# Side-chain chemistry at a nanobody interface with a STAS/SEC14 domain

A surface that mixes charged side chains, nonpolar patches and exposed backbone poses a difficult chemical problem: a binder must displace water from it without leaving polar groups unpaired. The site studied here, on a STAS/SEC14 domain-containing protein from *Blastopirellula*, spread such a mixture across helices and loops.

The target sequence was: MVSQVDFTIEDDILVAKVSGVWRKPADSLATLQQILEKAEAEDLHQVLYLSEVTGSAPSTLEAHFLGERAAAILGPLVLGYVPVAEREAKLEESVRFITQVAQNRGLLSRQFADQTAARGWLSRQRAG

The starting binder was a nanobody (VHH): QVQLQESGGGLVQAGGSLRLSCTASGRIDLVYTMGWFRQAPGKEREFVATVRRVLGKTDYADSVKGRFTISRDNAKNTVYLQMNSLKPEDTAVYYCAAGRGFRLRTVEEVGYWGQGTQVTVSS

This is the structural model for those sequences.
């Protein structure tokens, strides 16, 4: 695993800071599994995903696979995604596609430009 | 979208044991927590036990703790309820229940129900 996840809990939101260099789908799957396990352990449903991940963009097939797996793994959660590091346009495009695939499979997730917007949205989803 | 099929109910003497099974089919990606509720005649449907998908965290009603054990086989999308030391008070229709979220303790939290299986415990 070339990625790392650091967790904090703020106002009943699980904050997952994900860092490292992406090289393959397994890196993403490991990160998603860690997030679910922490969320289940803490009984938290709202996740703020702060991404500092760099490296190669997934291929279209890899991004589709990752979107499907994200919806399956993170299904019980609400996910706000914030890129917090400057990244190549192709990686940003891939994340948008992954997010769309996951949304089509029922994951309540959304991308934001900044943490304030993401936190506001997550707070509103808490009531259901 | 999700179908739940129970089996294993029946008639048993007090002190005996039964094992219930419930298999989920269809959109199993919508199922995170599975478990059991029961309804005795003239009473409201009540929580019995649940198990979560990934870490397998279990939860039990106080009335069954220590006597009932819930387990799950994710490869078969099946949950089991081992009921030991059965009492006449355990007589009820047992319903398999499933939901997308972590919690499955109230009827309102249940997304999908099975048809139910009768458990009768004679004295």
């Amino acid at each position: 695993m070339v990625s790392q996840v650091d967790f904090t809990i703020e106002d009943d939101i699980l904050v997952a800071k994900v860092s490292g260099v992406w090289r393959k789908p397994a890196d993403s799957l490991a990160t998603l599994q860690q997030i679910l396990e922490k969320a289940e352990a803490e009984d938290l449903h709202q996740v703020l995903y702060l991404s500092e991940v760099t490296g190669s963009a997934p291929s279209t097939l890899e991004a589709h696979f990752l979107g499907e797996r994200a919806a399956a793994i993170l299904g019980p959660l609400v996910l706000g995604y914030v890129p917090v590091a400057e990244r190549e346009a192709k990686l940003e495009e891939s994340v948008r596609f992954i997010t769309q695939v996951a949304q089509n499979r029922g994951l309540l997730s959304r991308q934001f430009a900044d943490q304030t917007a993401a936190r506001g949205w997550l707070s509103r989803q808490r009531a259901g | 979208q999700v179908q739940l099929q129970e089996s294993g109910g029946g008639l048993v003497q007090a002190g005996g044991s039964l094992r219930l099974s419930c298999t989920a089919s269809g959109r199993i990606d919508l199922v995170y927590t599975m478990g059991w509720f029961r309804q005795a005649p003239g009473k409201e449907r009540e929580f019995v036990a649940t198990v979560r998908r990934v870490l397998g965290k279990t939860d039990y009603a106080d009335s069954v703790k220590g006597r009932f054990t819930i387990s799950r086989d994710n490869a078969k999308n099946t949950v089991y309820l081992q009921m030991n030391s059965l009492k006449p008070e355990d007589t009820a229709v047992y319903y398999c229940a499933a939901g997308r979220g972590f919690r499955l303790r109230t009827v309102e939290e249940v997304g999908y129900w099975g048809q139910g299986t009768q458990v009768t415990v004679s004295s």

Residues were numbered sequentially along each chain, without an antibody numbering scheme. All structures, and the effect of every substitution, were predicted by computation rather than measured. Each variant was built from, and compared with, the best design so far, termed the reference.

## CDR1 and CDR2 in the starting complex

Changing aspartate 29 to proline in the binder's first recognition loop, CDR1, left predicted binding about the same. Asp29 had only grazed target Arg105, and proline made similarly marginal contact with Arg105 and Gly75. The pose shifted, however: binder Arg52 moved its salt bridge from target Asp43 to Glu40, while that glutamate lost its packing with binder Tyr32 and its hydrogen bond to the backbone of binder Leu55. These changes may have offset one another, and the starting design remained the reference.

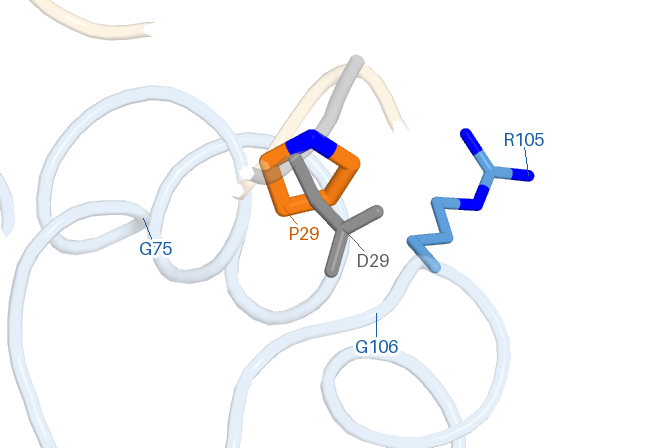
Aspartate 29 to proline, with the old binder laid onto the new pose, showing the old side chain in gray, the new in orange, and target Gly75, Arg105 and Gly106 in blue. Dashes in these pictures mark polar contacts in a single prediction; some don't hold up in repeat predictions, and the text doesn't count them.

A CDR2 variant combining arginine 52 to lysine with valine 54 to asparagine came out behind in the prediction. Binder Arg52 had rested against target Glu40 and paired with Asp43, while binder Val54 had covered target Leu36. The variant could not be placed reliably, so its contacts were unknown, and this comparison could not separate the two substitutions.

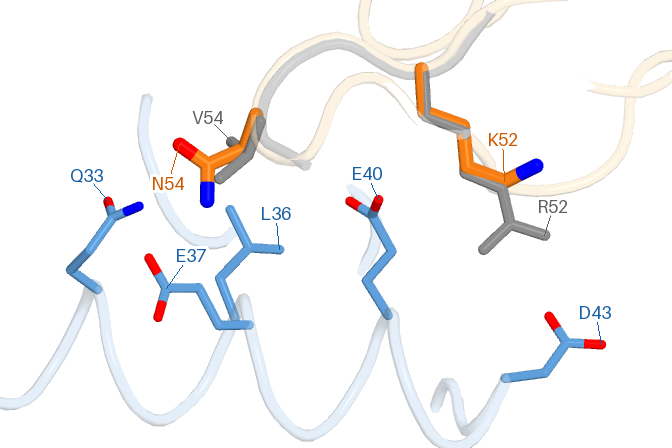
Arginine 52 to lysine and valine 54 to asparagine, laid onto the reference pose near target Leu36, Glu37, Glu40 and Asp43.

With lysine 57 changed to asparagine, predicted affinity fell. The binder's lysine had only brushed target Glu40, and no dependable pose emerged for the variant. The contacts explained little, although losing a positive charge near an acidic surface may have mattered.

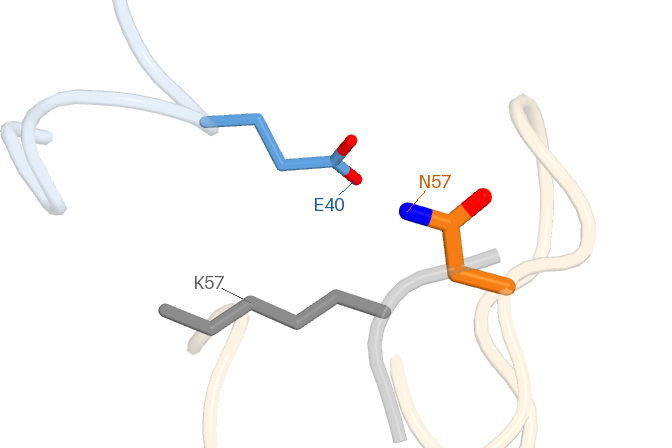
Lysine 57 to asparagine, beside target Glu40.

Valine 54 to asparagine, made alone, weakened the modelled interaction. The resulting pose was uncertain, but a short, neutral amide was plausibly a poor replacement for valine against the nonpolar target Leu36. This substitution could therefore have accounted for the earlier paired result, without showing whether lysine was tolerated at binder position 52.

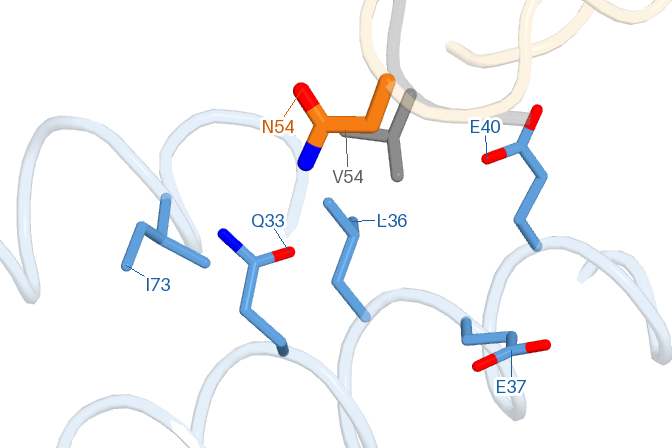
Valine 54 to asparagine, among target Gln33, Leu36, Glu37, Glu40 and Ile73.

## CDR3 and its neighbours around target Pro76

When glycine 101 was changed to tryptophan in CDR3, the modelled interface improved. Glycine had scarcely reached target Pro76, whereas the indole ring lay against His45, Pro76 and the target's terminal Ala127 and Gly128. The broad ring probably buried surface that glycine had left open. Elsewhere, binder Arg52 exchanged target Asp43 for Glu40 as its salt-bridge partner, and binder Leu55 lost its backbone hydrogen bond to that glutamate. This variant became the reference.

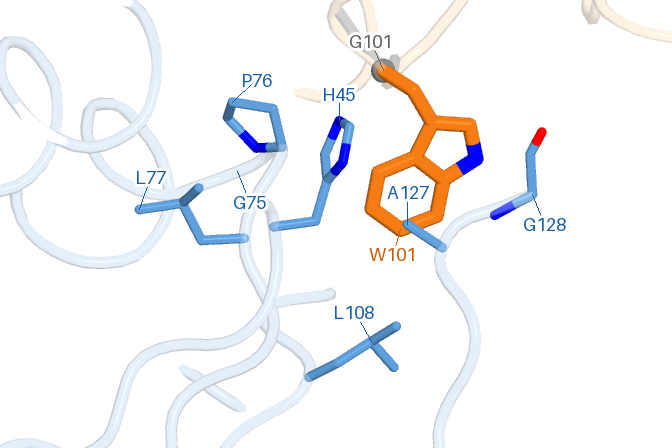
Glycine 101 to tryptophan, with target His45, Pro76, Leu108, Ala127 and Gly128.

Predicted binding was weaker after tyrosine 32 to serine and arginine 52 to phenylalanine were introduced together. Serine kept the tyrosine's contact with target Pro76. Phenylalanine settled against target Leu36 and Pro76, giving up the arginine's salt bridge to Glu40, which binder Lys57 took over. Meanwhile binder Arg53, Val54 and Leu55 lost their respective contacts with target Ala72, Leu36 and Glu37. The new packing apparently did not repay this disturbance of CDR2, though neither substitution could be singled out.

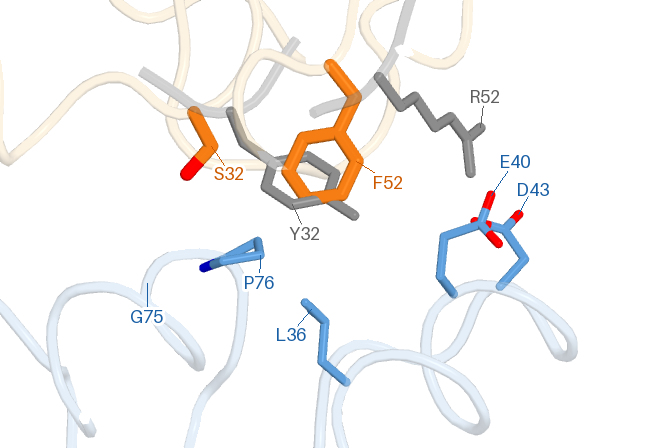
Tyrosine 32 to serine and arginine 52 to phenylalanine, near target Leu36, Glu40, Asp43 and Pro76.

Arginine 100 to methionine sharply lowered predicted affinity. The binder's arginine had donated hydrogen bonds to the backbone of target Gly75 and Gly106, and without it the prediction settled on no clear arrangement. Methionine is also long and flexible, but its side chain lacks both charge and donors, suggesting that the guanidinium group was what mattered.

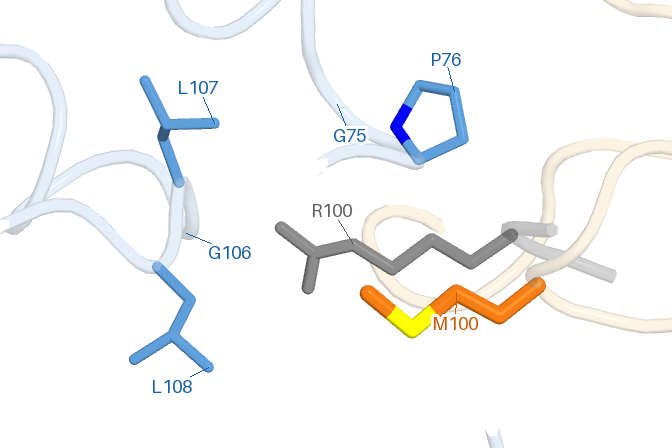
Arginine 100 to methionine, facing target Gly75, Pro76, Gly106 and Leu108.

The variant pairing arginine 100 to lysine with phenylalanine 102 to lysine came out far behind in the prediction. Its pose was unreliable. In the reference, binder Phe102 had occupied a pocket formed by target Leu36, Ala39, Glu40, His45, Pro76 and Leu77, where burying a charge would probably be costly. Lysine at position 100 retained the charge but may have been unable to span both target glycines. Either substitution, or both, could have been responsible.

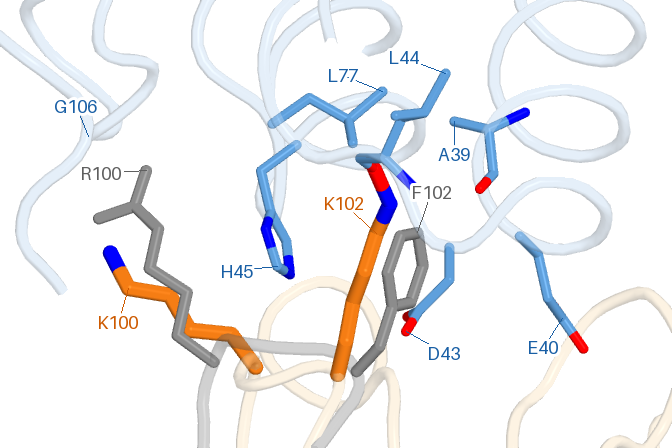
Arginine 100 to lysine and phenylalanine 102 to lysine, with target Ala39, Glu40, His45, Leu77 and Gly106.

Tyrosine 32 to aspartate, together with valine 54 to alanine, made the modelled interaction much weaker. The original side chains had touched target Pro76 and Leu36, respectively, and their replacements could not be located with confidence. Both substitutions removed nonpolar surface, and aspartate may also have been repelled by target Glu40, but their separate effects were unresolved.

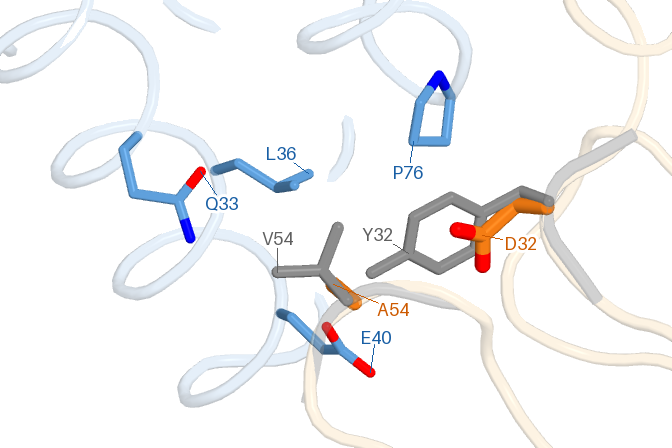
Tyrosine 32 to aspartate and valine 54 to alanine, laid onto the reference pose beside target Leu36, Glu40 and Pro76.

The modelled interface deteriorated on changing phenylalanine 102 to glutamine. The amide formed a hydrogen bond to the backbone of target Leu44, but of the ring's packing partners it kept only Pro76. Binder Arg100 also lost its hydrogen bond to target Gly75. A new polar contact thus seemed a poor exchange for a filled pocket.

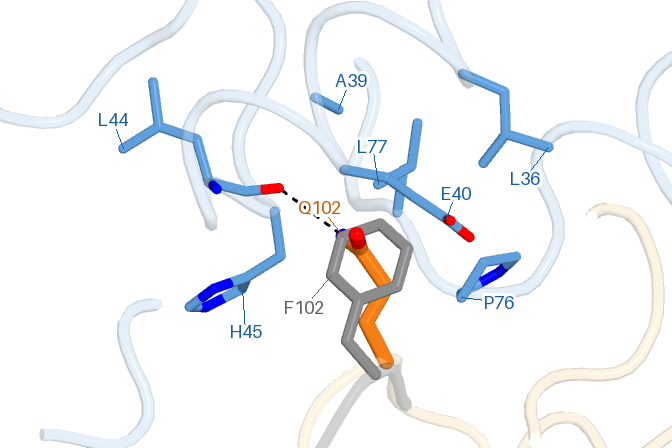
Phenylalanine 102 to glutamine, among target Leu36, Ala39, Leu44, His45, Pro76 and Leu77.

Combining leucine 30 to lysine with arginine 100 to serine reduced predicted affinity. Binder Leu30 had made no persistent target contact, and the variant yielded no trustworthy structure of the complex. Serine was probably too short to reproduce the arginine's bonds to target Gly75 and Gly106, although a contribution from the lysine could not be excluded.

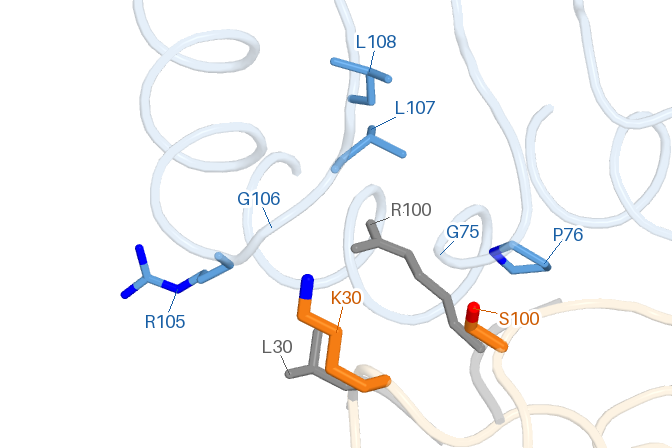
Leucine 30 to lysine and arginine 100 to serine, near target Gly75, Arg105, Gly106 and Leu108.

## The binder loops along the target helices

Leucine 55 to phenylalanine with glutamate 109 to aspartate finished about level in the prediction. The phenylalanine kept the leucine's contact with target Glu37 and added Leu36, while neither acid at binder position 109 steadily engaged the target. The added packing brought no evident benefit, and the reference still carried only the Trp101 substitution.

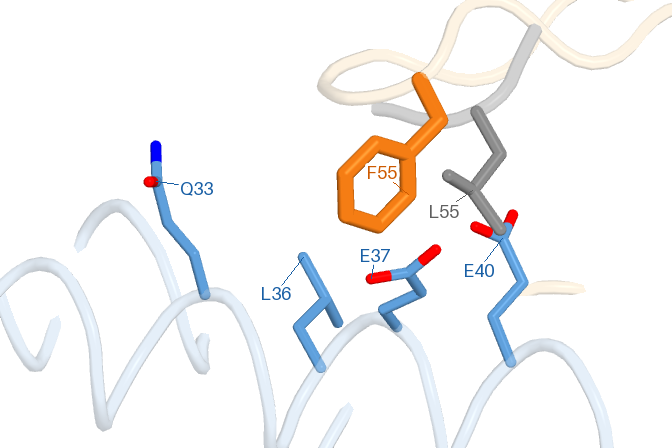
Leucine 55 to phenylalanine, alongside target Gln33, Leu36, Glu37 and Glu40.

After arginine 52 was changed to tyrosine, predicted binding was far weaker. Arginine had both lain against target Glu40 and formed a salt bridge with it, and the variant had no well-defined pose. Loss of the charge pair was a likely cause. The milder decline of the earlier Phe52 variant might have reflected compensation by binder Lys57, though that variant also carried Ser32.

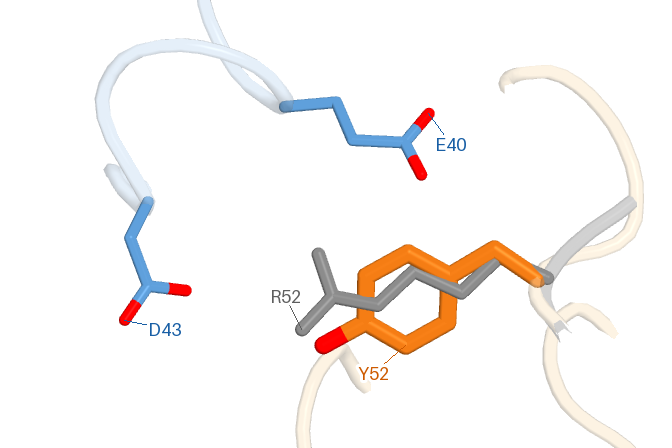
Arginine 52 to tyrosine, laid onto the reference pose next to target Glu40 and Asp43.

Aspartate 29 to tryptophan and valine 54 to arginine together raised predicted affinity greatly. Where aspartate had merely skimmed target Arg105, tryptophan packed against Ala71, Ala72 and Arg105 and hydrogen-bonded to the Arg105 backbone. Binder Arg54 preserved the valine's contact with target Leu36, added packing on Glu37, and formed salt bridges with Glu37 and Glu40. Unlike asparagine, arginine offered a nonpolar stem and a charged tip, which plausibly suited this mixed surface.

Nearby, binder Arg27 gained contact with target Arg105 and a hydrogen bond to the Asn104 backbone, and binder Leu30 reached target Gly106. Binder Arg52 and Leu55 lost their packing on target Glu40 and Glu37, respectively. Neither substitution was tested alone, so the credit belonged to the pair, and both entered the reference.

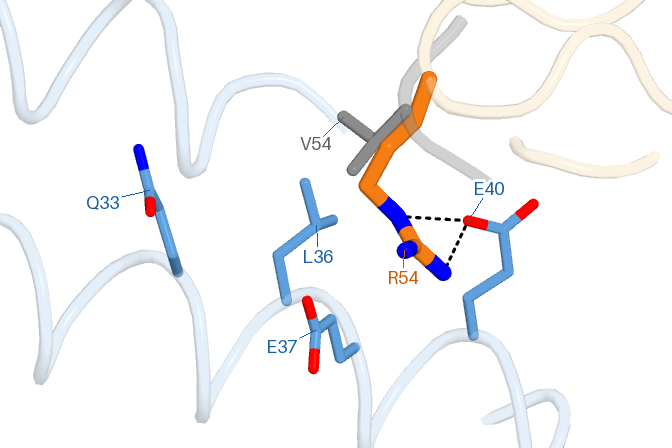
Valine 54 to arginine, with target Gln33, Leu36, Glu37 and Glu40.

Changing arginine 52 to serine and arginine 54 to tryptophan caused the modelled interface to deteriorate severely. These arginines had supplied the salt bridges to target Glu37 and Glu40, and no credible pose was found for the variant. Removing both charges probably left the acidic patch poorly matched, although the bulk of tryptophan may also have interfered.

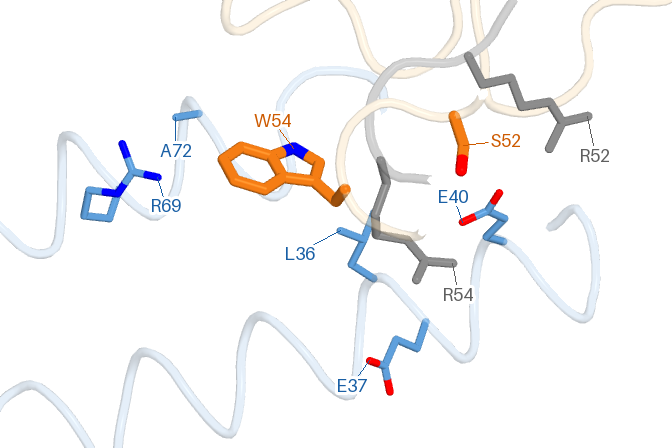
Arginine 52 to serine and arginine 54 to tryptophan, near target Leu36, Glu37, Glu40, Arg69 and Ala72.

## The interface as a whole

The best design carried aspartate 29 to tryptophan, valine 54 to arginine and glycine 101 to tryptophan. Its interface was confidently modelled, and its predicted binding was far stronger than that of the starting nanobody.

Its sequence was: QVQLQESGGGLVQAGGSLRLSCTASGRIWLVYTMGWFRQAPGKEREFVATVRRRLGKTDYADSVKGRFTISRDNAKNTVYLQMNSLKPEDTAVYYCAAGRWFRLRTVEEVGYWGQGTQVTVSS

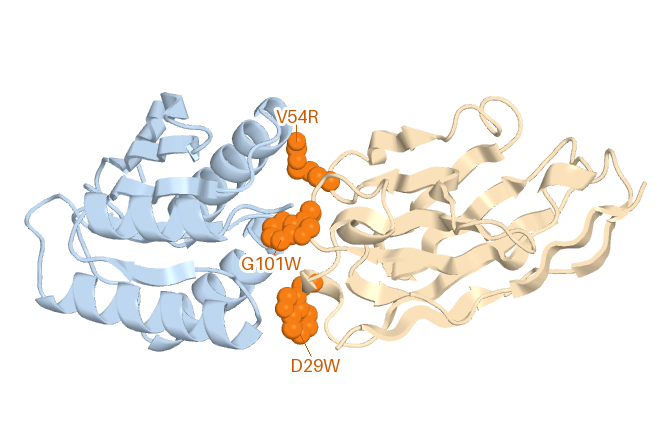
The final complex, with the target in pale blue, the binder in pale orange and the side chains that differ from the start as orange spheres.

The predictions favored aromatic packing flanked by arginines. In the binder's CDR3, Phe102 filled the pocket between target Leu36 and Leu77, Trp101 covered target His45, Pro76, Val78 and Leu108 in the final model, and Arg100 donated hydrogen bonds to the backbone of target Gly75 and Gly106. In CDR2, long cationic side chains at positions 52 and 54 matched the target's Glu37 and Glu40 patch, while Arg53, never varied, bonded to the backbone of target Ala72. In CDR1, Trp29 lay against target Ala71, Ala72 and Arg105, and Tyr32 against target Glu40 and Pro76, although support for these two residues, as for Arg54, came only from paired substitutions.

The predictions disfavored removing the binder's arginines at 52 or 100, placing a polar side chain at 102, and introducing asparagine at 54 or 57. Added contacts alone did not ensure a gain: the favored variants extended the packing while keeping the pocket filled, the exposed backbone paired and the acidic patch met by positive charge.